The starting design is a nanobody that rests against a helix and neighbouring strands of its target, the KANL3/Tex30 alpha/beta hydrolase-like domain-containing protein from a Dehalococcoidia bacterium.

Target: MFLKPTVSRAEGLVIGGKSMGGRIASMVAEEAGVAGVVCFGYPFHPPGKPDRLRTAHLEPIRTPVLILQGERDPFGRREEVAGYGLSEQVRLHWLVDGDHGLKPRKASGRTEAENLAEAVGEAARFVFEVTGG

Starting binder: QVQLVESGGGVVQAGGSLRLSCAASGSLADANAIAWYRQAPGNVRRLVAAIYSRFGITNYEDSVRGRFTISRDNAENTVSLQMNSLKPEDTAIYYCNVFSMDLDFLIVKLSWGQGTQVTVSS

Predicted starting complex, target first:
Amino acid sequence: MFLKPTVSRAEGLVIGGKSMGGRIASMVAEEAGVAGVVCFGYPFHPPGKPDRLRTAHLEPIRTPVLILQGERDPFGRREEVAGYGLSEQVRLHWLVDGDHGLKPRKASGRTEAENLAEAVGEAARFVFEVTGG
Amino acid sequence: QVQLVESGGGVVQAGGSLRLSCAASGSLADANAIAWYRQAPGNVRRLVAAIYSRFGITNYEDSVRGRFTISRDNAENTVSLQMNSLKPEDTAIYYCNVFSMDLDFLIVKLSWGQGTQVTVSS
């Protein structure tokens, strides 16, 4: 439905966002006909309400989706997400000890900058893949 | 949209050095990552080196670590790749790449240069 304007390489449009922005991007992706979605910190459920899942549209989704998620993200921790029935098109990349902003605790031995750089690198690789490299 | 122009490629003997440069038509200040990729004949394009701009972190493919250095010059709006101790297996087309995200507007951009050939003869 939406225009498919050229994004950098003229291969297709990739959209994305942080938290709710990423969820919105994933919800409009199929109708918009985009090549892929990148989400930083997907809000799988409200903190403290793990049964209020926001995954229904991700179960049948055919658009590639990359979710860059902190292991300790209160909106969806690594151990919780392992049990979700997500489409094979949804790829999770976990940032060590990261919270909702991908920020690790000092005791983890990782820095925020290292986690964010890893996440950006994975996002760039994903965009390269889905736009035809 | 940022346009990128690579330069500095050429033919060099094994053990030699080359310095690649990537000039950007727009500001690189908002880039999340700036990188060099390479594509050898018959192979896929692979990451060689990256700068994750806001954090000052660099990353290198294992085969080039210690031999190649990526650097950024904000004043000249360029990114360079210094390649030392070149080997025949470094022969490839080298591409400059800029990755930008504006998460407030759901925009993700990946920009490529046209590439510059590097040929290392034995």
């Amino acid at each position: 439905m939406f225009l498919k304007p050229t994004v950098s390489r003229a291969e297709g449009l990739v959209i994305g966002g942080k938290s709710m922005g990423g969820r919105i991007a994933s919800m409009v992706a199929e109708e918009a006909g985009v090549a892929g979605v990148v989400c930083f910190g997907y809000p799988f459920h409200p903190p403290g309400k793990p049964d209020r899942l926001r995954t229904a549209h991700l179960e049948p989704i055919r658009t590639p989706v990359l979710i860059l998620q902190g292991e300790r993200d209160p909106f969806g921790r690594r151990e919780e997400v392992a049990g979700y029935g997500l489409s094979e098109q949804v790829r999770l990349h976990w940032l060590v000890d990261g919270d909702h902003g991908l920020k690790p605790r000092k005791a983890s031995g990782r820095t925020e900058a290292e986690n964010l750089a890893e996440a950006v690198g994975e996002a760039a690789r994903f965009v390269f893949e889905v736009t035809g490299g | 949209q940022v346009q990128l122009v690579e330069s500095g490629g050429g033919v060099v003997q094994a053990g030699g050095s080359l310095r690649l440069s990537c000039a950007a038509s727009g500001s690189l200040a908002d880039a999340n990552a700036i990188a060099w990729y390479r594509q050898a004949p018959g192979n896929v394009r692979r990451l060689v080196a990256a700068i994750y701009s806001r954090f000052g972190i660099t990353n290198y493919e294992d085969s080039v670590r210690g031999r190649f250095t990526i650097s950024r010059d904000n004043a000249e709006n360029t990114v360079s790749l210094q390649m030392n101790s070149l080997k025949p297996e470094d022969t490839a087309i080298y591409y400059c790449n800029v990755f930008s995200m504006d998460l407030d507007f759901l925009i993700v951009k990946l920009s490529w240069g046209q590439g510059t050939q590097v040929t290392v003869s034995s």

Numbering is sequential along each chain, with no antibody scheme. The binder's CDR2 lies on the largely nonpolar face of the target helix spanning Ala113 to Phe128, while CDR3 reaches both this helix and the target strand from Val14 to Lys18. All structures and outcomes here are computed, not measured. Each step makes replacements in the current lead, the best binder so far.

In the starting design, Tyr52 touches target Ala117, Val120 and Gly121, Phe55 touches target Ala113 and Leu116, and Ser111 has no steady contact. Is p.Tyr52Phe/p.Phe55Ser/p.Ser111Gly enhancing, neutral or detrimental for predicted affinity?

Prediction: Strongly detrimental. No reliable binding pose emerges. Losing the ring at 55 may contribute, but the replacements cannot be separated.

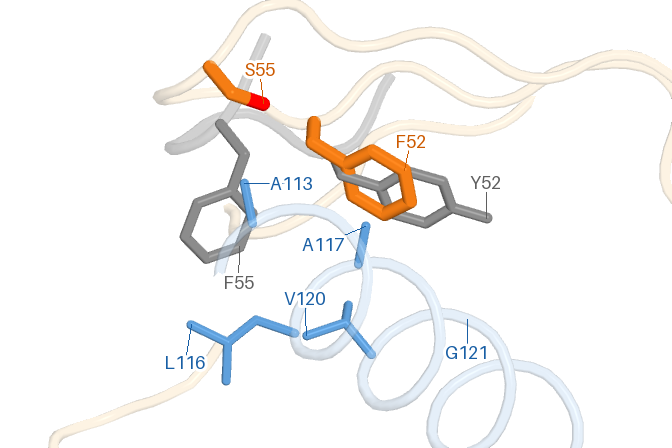
The p.Tyr52Phe/p.Phe55Ser replacements overlaid on the earlier pose, with old side chains gray, new ones orange, and target Ala113, Leu116, Ala117, Val120 and Gly121 blue. Throughout, dashed lines are the polar contacts of just the one model drawn; the text follows the consensus of the predictions, so the two can differ.

Is modelled binding stronger or weaker with p.Phe55Tyr, which alters the ring touching target Ala113 and Leu116?

Prediction: Stronger, and this becomes the current lead. Tyrosine keeps those contacts and adds target Ala117 and Val120, suggesting that it lies more fully along the helix. Binder Leu103 also gains target Gly16.

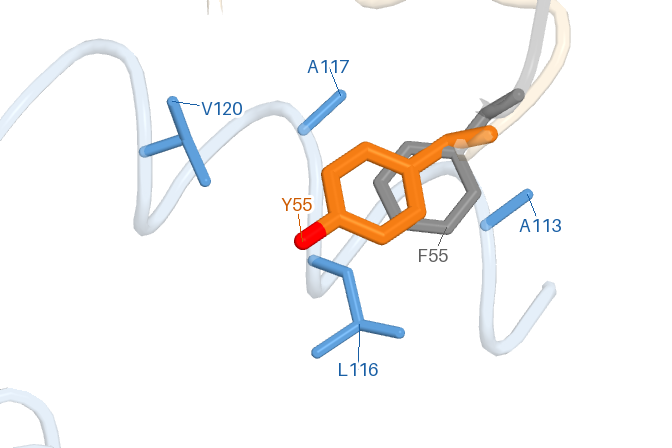
p.Phe55Tyr beside target Ala113, Leu116, Ala117 and Val120.

Binder Leu103 lies over target Gly16, Gly17 and Lys18. Could p.Leu103Phe cost some predicted grip?

Prediction: No, the grip tightens, and the replacement is kept. Phenylalanine additionally reaches target Phe40. Glycines leave their backbone exposed, which probably suits a flat ring.

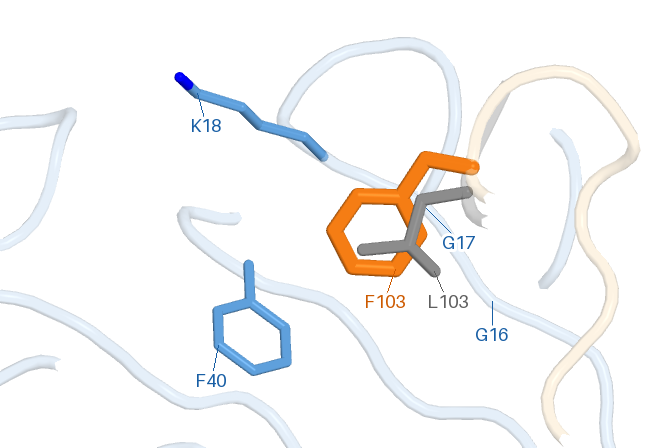
p.Leu103Phe beside target Gly16, Gly17, Lys18 and Phe40.

Binder Val108 touches target Val14 and Ile15, with a backbone hydrogen bond to the former. How does p.Val108Ile affect computed affinity?

Prediction: It is detrimental, so valine stays. Isoleucine preserves these interactions and adds target Val38, so the contacts do not explain the decline.

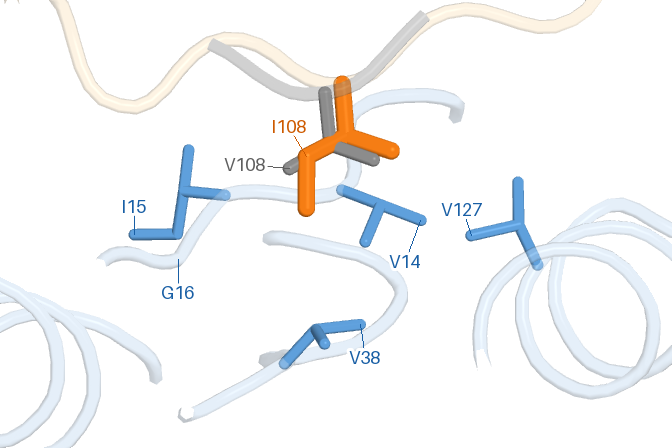
p.Val108Ile among target Val14, Ile15, Gly16, Val38 and Val127.

Binder Ile57 rests on target Ala113, Glu114 and Ala117. Should we expect stronger or weaker binding from p.Ile57Gly?

Prediction: Much weaker. Glycine makes no lasting contact, and binder Tyr55 loses target Ala113 and Ala117, although binder Leu106 gains target Ile15. Isoleucine probably both covers the helix and braces the tyrosine.

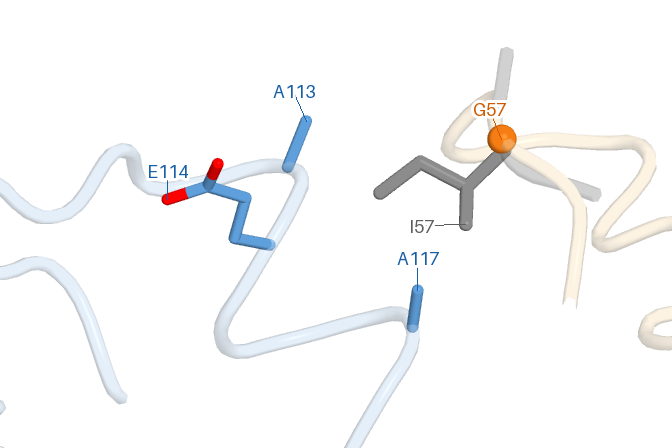
p.Ile57Gly beside target Ala113, Glu114 and Ala117.

Binder Phe103 covers target Gly16, Gly17, Lys18 and Phe40. Could p.Phe103Met loosen the modelled grip?

Prediction: Yes, greatly. Methionine touches only target Lys18. Although nonpolar, its flexible chain seems a poor substitute for the ring.

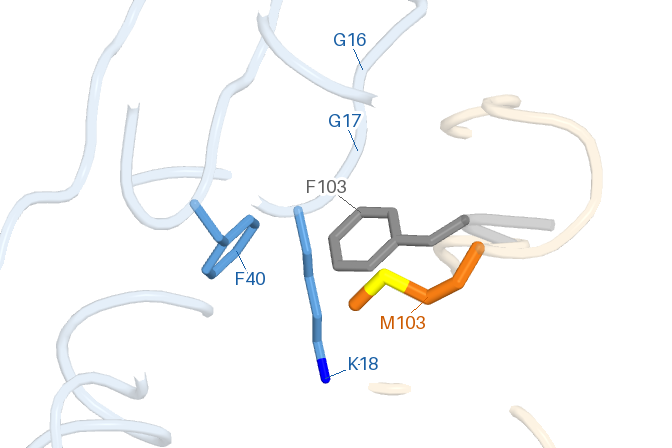
p.Phe103Met beside target Gly16, Gly17, Lys18 and Phe40.

Is p.Phe103Trp, which enlarges the ring over that same patch, expected to be enhancing, neutral or detrimental?

Prediction: Detrimental, so phenylalanine stays. Tryptophan reaches the same target residues, leaving the cause unclear, though its bulk may fit less comfortably.

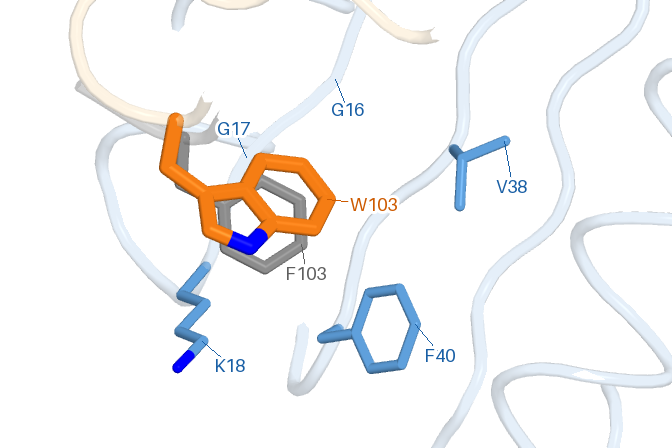
p.Phe103Trp among target Gly16, Gly17, Lys18, Val38 and Phe40.

Binder Leu106 touches target Gly21 and Gly16, hydrogen bonding to the latter's backbone. Binder Val108 meets target Val14 and Ile15, and binder Leu110 meets target Val127 and Phe128. Is predicted binding stronger or weaker with p.Leu106Met/p.Val108Ile/p.Leu110Met?

Prediction: Stronger, and all three join the current lead. The backbone bonds persist, Met106 shifts its packing to target Ala25, Ile108 adds target Val38, and Met110 adds target Ala124. Since Ile108 alone was unfavorable, the benefit probably involves one or both methionines, or how the three fit together.

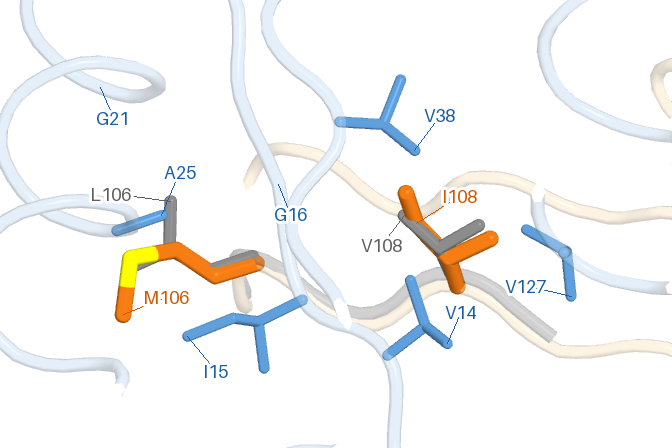
p.Leu106Met/p.Val108Ile near target Val14, Ile15, Gly16, Gly21, Ala25 and Val38.

Binder Phe99 sits against target Val120, Ala123, Ala124 and Val127, binder Met101 against target Phe40, and binder Ile108 against target Val14, Ile15 and Val38. Could p.Phe99Glu/p.Met101Leu/p.Ile108Met cost predicted grip?

Prediction: Yes, a great deal. The binder has no dependable placement. Burying glutamate's charge among nonpolar residues is a plausible cause, though not isolated here.

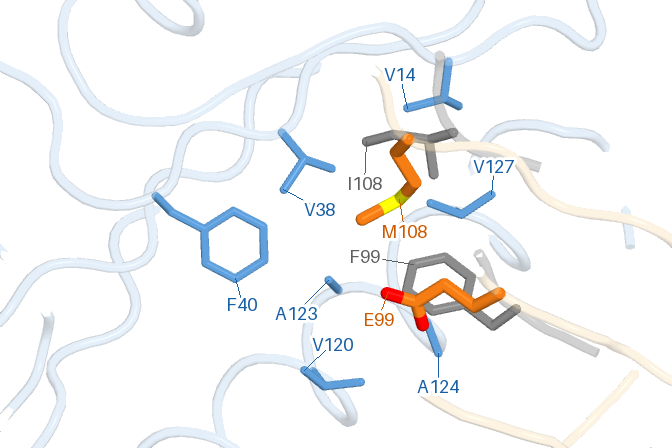
p.Phe99Glu/p.Ile108Met near target Val14, Val38, Phe40, Val120 and Val127.

Binder Tyr55 and Ile57 share target Ala113 and Ala117, the tyrosine also reaching target Leu116 and Val120, while binder Met106 touches target Ala25. How would you classify the computed effect of p.Tyr55Arg/p.Ile57Ala/p.Met106Ile?

Prediction: Strongly detrimental. No convincing complex forms. Reduced nonpolar cover over the helix may matter, but no single replacement can be blamed.

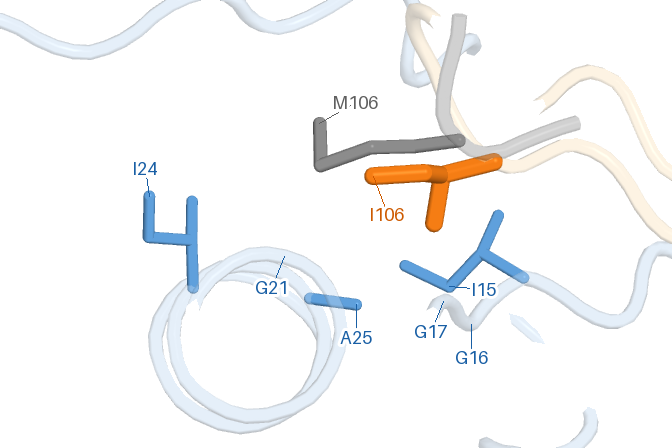
p.Met106Ile near target Gly16, Gly21, Ile24 and Ala25.

Binder Ile57 and Phe99 lie on the target helix, and binder Phe103 covers the glycine patch. Does p.Ile57Arg/p.Phe99Trp/p.Phe103Ser make modelled binding stronger or weaker?

Prediction: Much weaker, with no trustworthy pose. Added charge, crowding at 99 and the missing ring at 103 could each contribute.

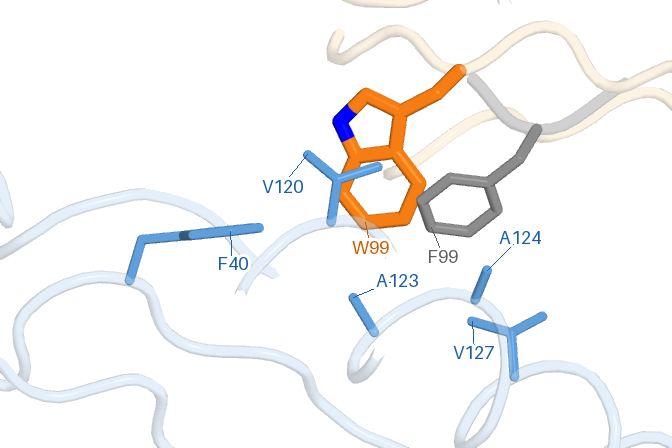
p.Phe99Trp among target Phe40, Val120, Ala123, Ala124 and Val127.

Binder Asn32 and Ala33 only graze target Val120, and binder Ser100 has no regular target partner. Could p.Asn32Asp/p.Ala33Arg/p.Ser100Thr loosen the predicted grip?

Prediction: No, it tightens, and all three are carried forward. Arg33 meets target Ala124, and binder Tyr37 gains target Phe128, while contacts at binder positions 32 and 100 are unchanged. Arginine's long carbon stem may extend the packing, but its share is uncertain.

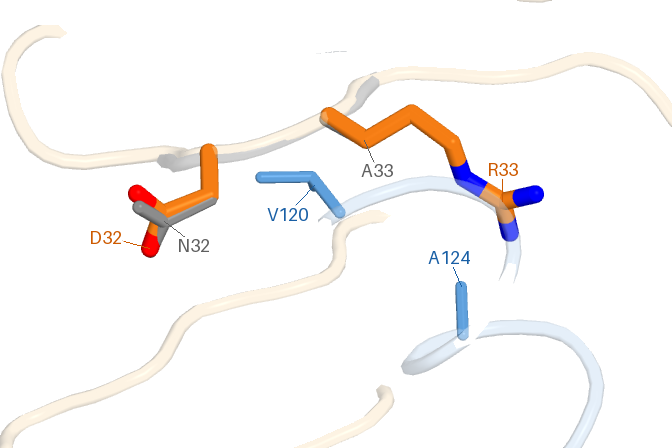
p.Asn32Asp/p.Ala33Arg beside target Val120 and Ala124.

Is p.Phe99Ser, removing the ring against target Val120, Ala123, Ala124 and Val127, enhancing, neutral or detrimental for modelled affinity?

Prediction: Strongly detrimental. This replacement alone leaves the pose uncertain, suggesting that Phe99 is a hydrophobic anchor that small, polar serine cannot replace.

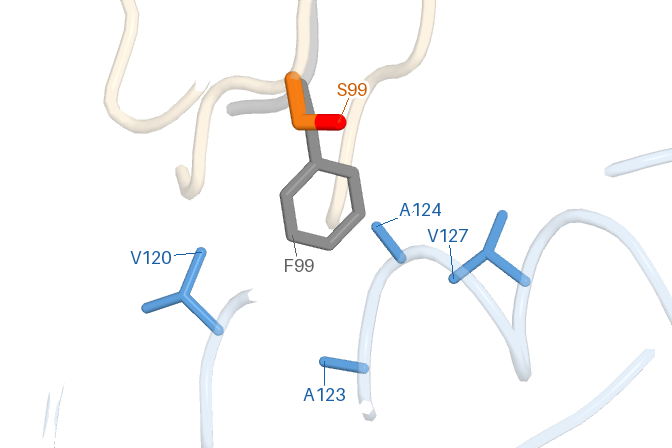
p.Phe99Ser beside target Val120, Ala123, Ala124 and Val127.

Binder Tyr52 touches target Ala117, Val120 and Gly121, binder Tyr55 touches target Ala113, Leu116 and Ala117, and binder Phe103 covers the glycine patch. Is predicted binding stronger or weaker with p.Tyr52Glu/p.Tyr55Asp/p.Phe103Leu?

Prediction: Much weaker. Glu52 loses target Gly121, Asp55 keeps only target Ala113, and Leu103 retains the ring's partners. Binder Arg33 and Met106 gain target Val120 and Ile24, respectively. The acids probably suit the nonpolar helix poorly, though leucine at 103 was already the less favored choice.

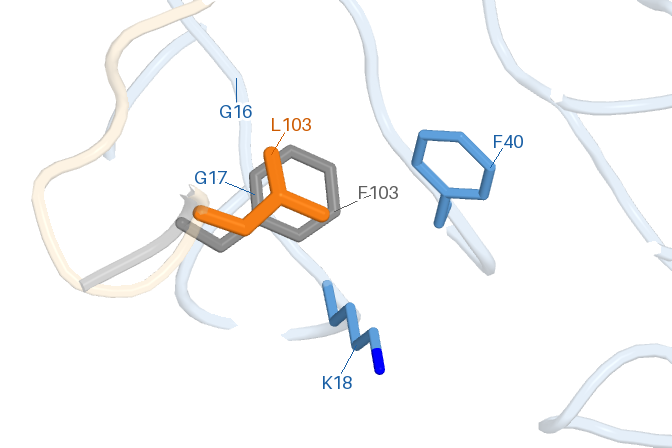
p.Phe103Leu beside target Gly16, Gly17, Lys18 and Phe40.

Could p.Phe103Glu, replacing the ring over target Gly16, Gly17, Lys18 and Phe40, cost some computed grip?

Prediction: Yes, the grip loosens. Glutamate keeps only target Lys18, while binder Met106 gains packing against target Gly16 and Gly21. Any attraction to the lysine apparently fails to repay the lost ring.

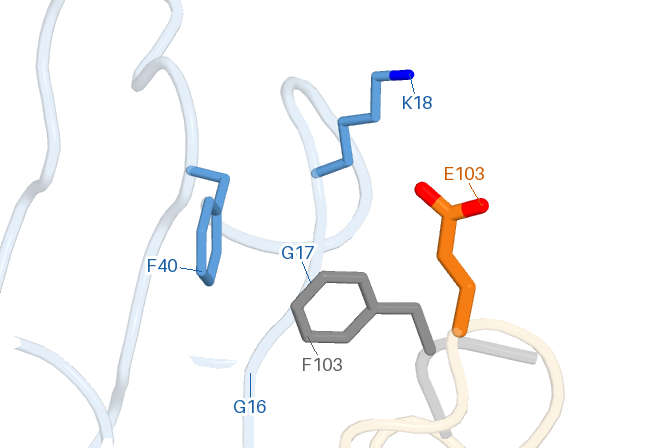
p.Phe103Glu beside target Gly16, Gly17, Lys18 and Phe40.

With binder Tyr55 on the helix, Phe103 on the glycine patch and Met106 against target Ala25, how does p.Tyr55Phe/p.Phe103Pro/p.Met106Ile affect expected affinity?

Prediction: It is detrimental. Phe55 adds target Val120, but Pro103 has no steady contact. Ile106 keeps only the backbone bond, and binder Ile108 loses target Ile15. Thinner packing around the strand is a likely contributor.

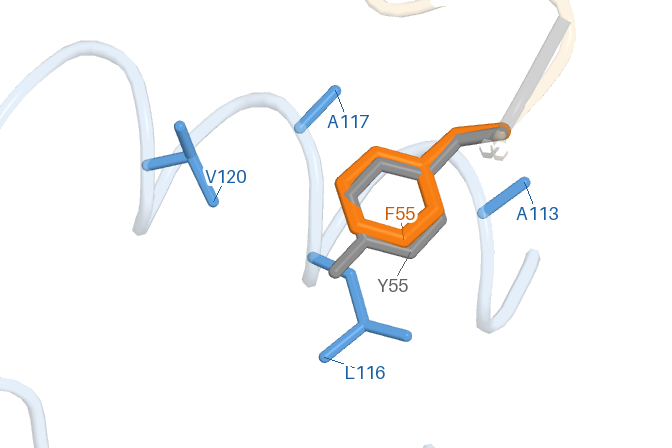
p.Tyr55Phe beside target Ala113, Leu116, Ala117 and Val120.

Binder Phe105 makes no consistent contact with the target. Is modelled binding stronger or weaker with p.Phe105Glu?

Prediction: Neither; it is about equal, and the current lead stands. Glutamate does not engage the target either, which probably explains why the charge is tolerated.

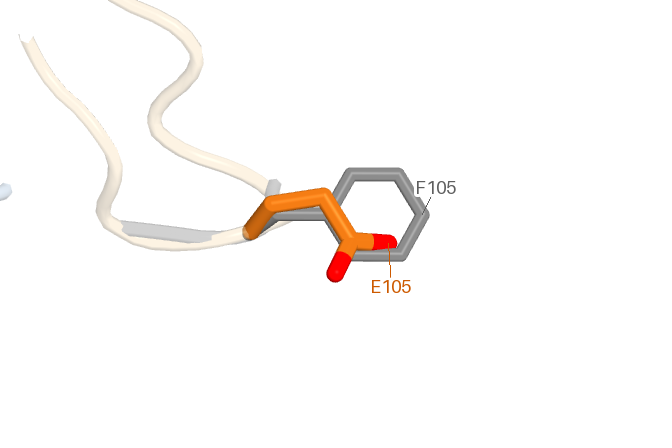
p.Phe105Glu, with no target residue near enough to draw.

The best design overall carries p.Asn32Asp/p.Ala33Arg/p.Phe55Tyr/p.Ser100Thr/p.Leu103Phe/p.Leu106Met/p.Val108Ile/p.Leu110Met. It is predicted to bind far better than the start, with a confidently modelled interface.

Final binder: QVQLVESGGGVVQAGGSLRLSCAASGSLADADRIAWYRQAPGNVRRLVAAIYSRYGITNYEDSVRGRFTISRDNAENTVSLQMNSLKPEDTAIYYCNVFTMDFDFMIIKMSWGQGTQVTVSS

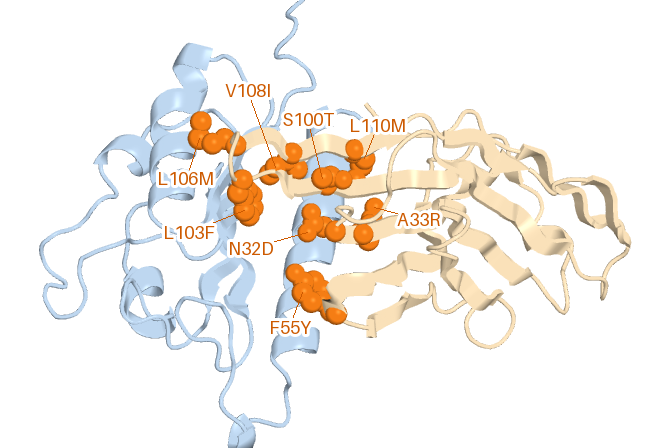
The whole final complex, with the target pale blue, the binder pale orange and side chains that differ from the start as orange spheres.

What does this target want from a binder? The predictions favor broad nonpolar cover of its helix and strands. Against the helix, that means binder Phe99 as an anchor, tyrosines at 52 and 55, and isoleucine at 57, with binder Tyr37, Arg45 and Trp112 around target Phe128. Over the glycine patch, phenylalanine at binder position 103 is preferred to leucine, methionine, tryptophan or glutamate.

Binder positions 106 and 108 supply backbone hydrogen bonds to target Gly16 and Val14. The binder's hydrophobic Met106, Ile108 and Met110 are supported only as a group, as are its Asp32, Arg33 and Thr100. The predictions argue against stripping the side chain at 57 or the rings at 99 and 103 and, less directly, against charges at 52, 55, 57 and 99. Position 105, outside the interface, tolerates an acid.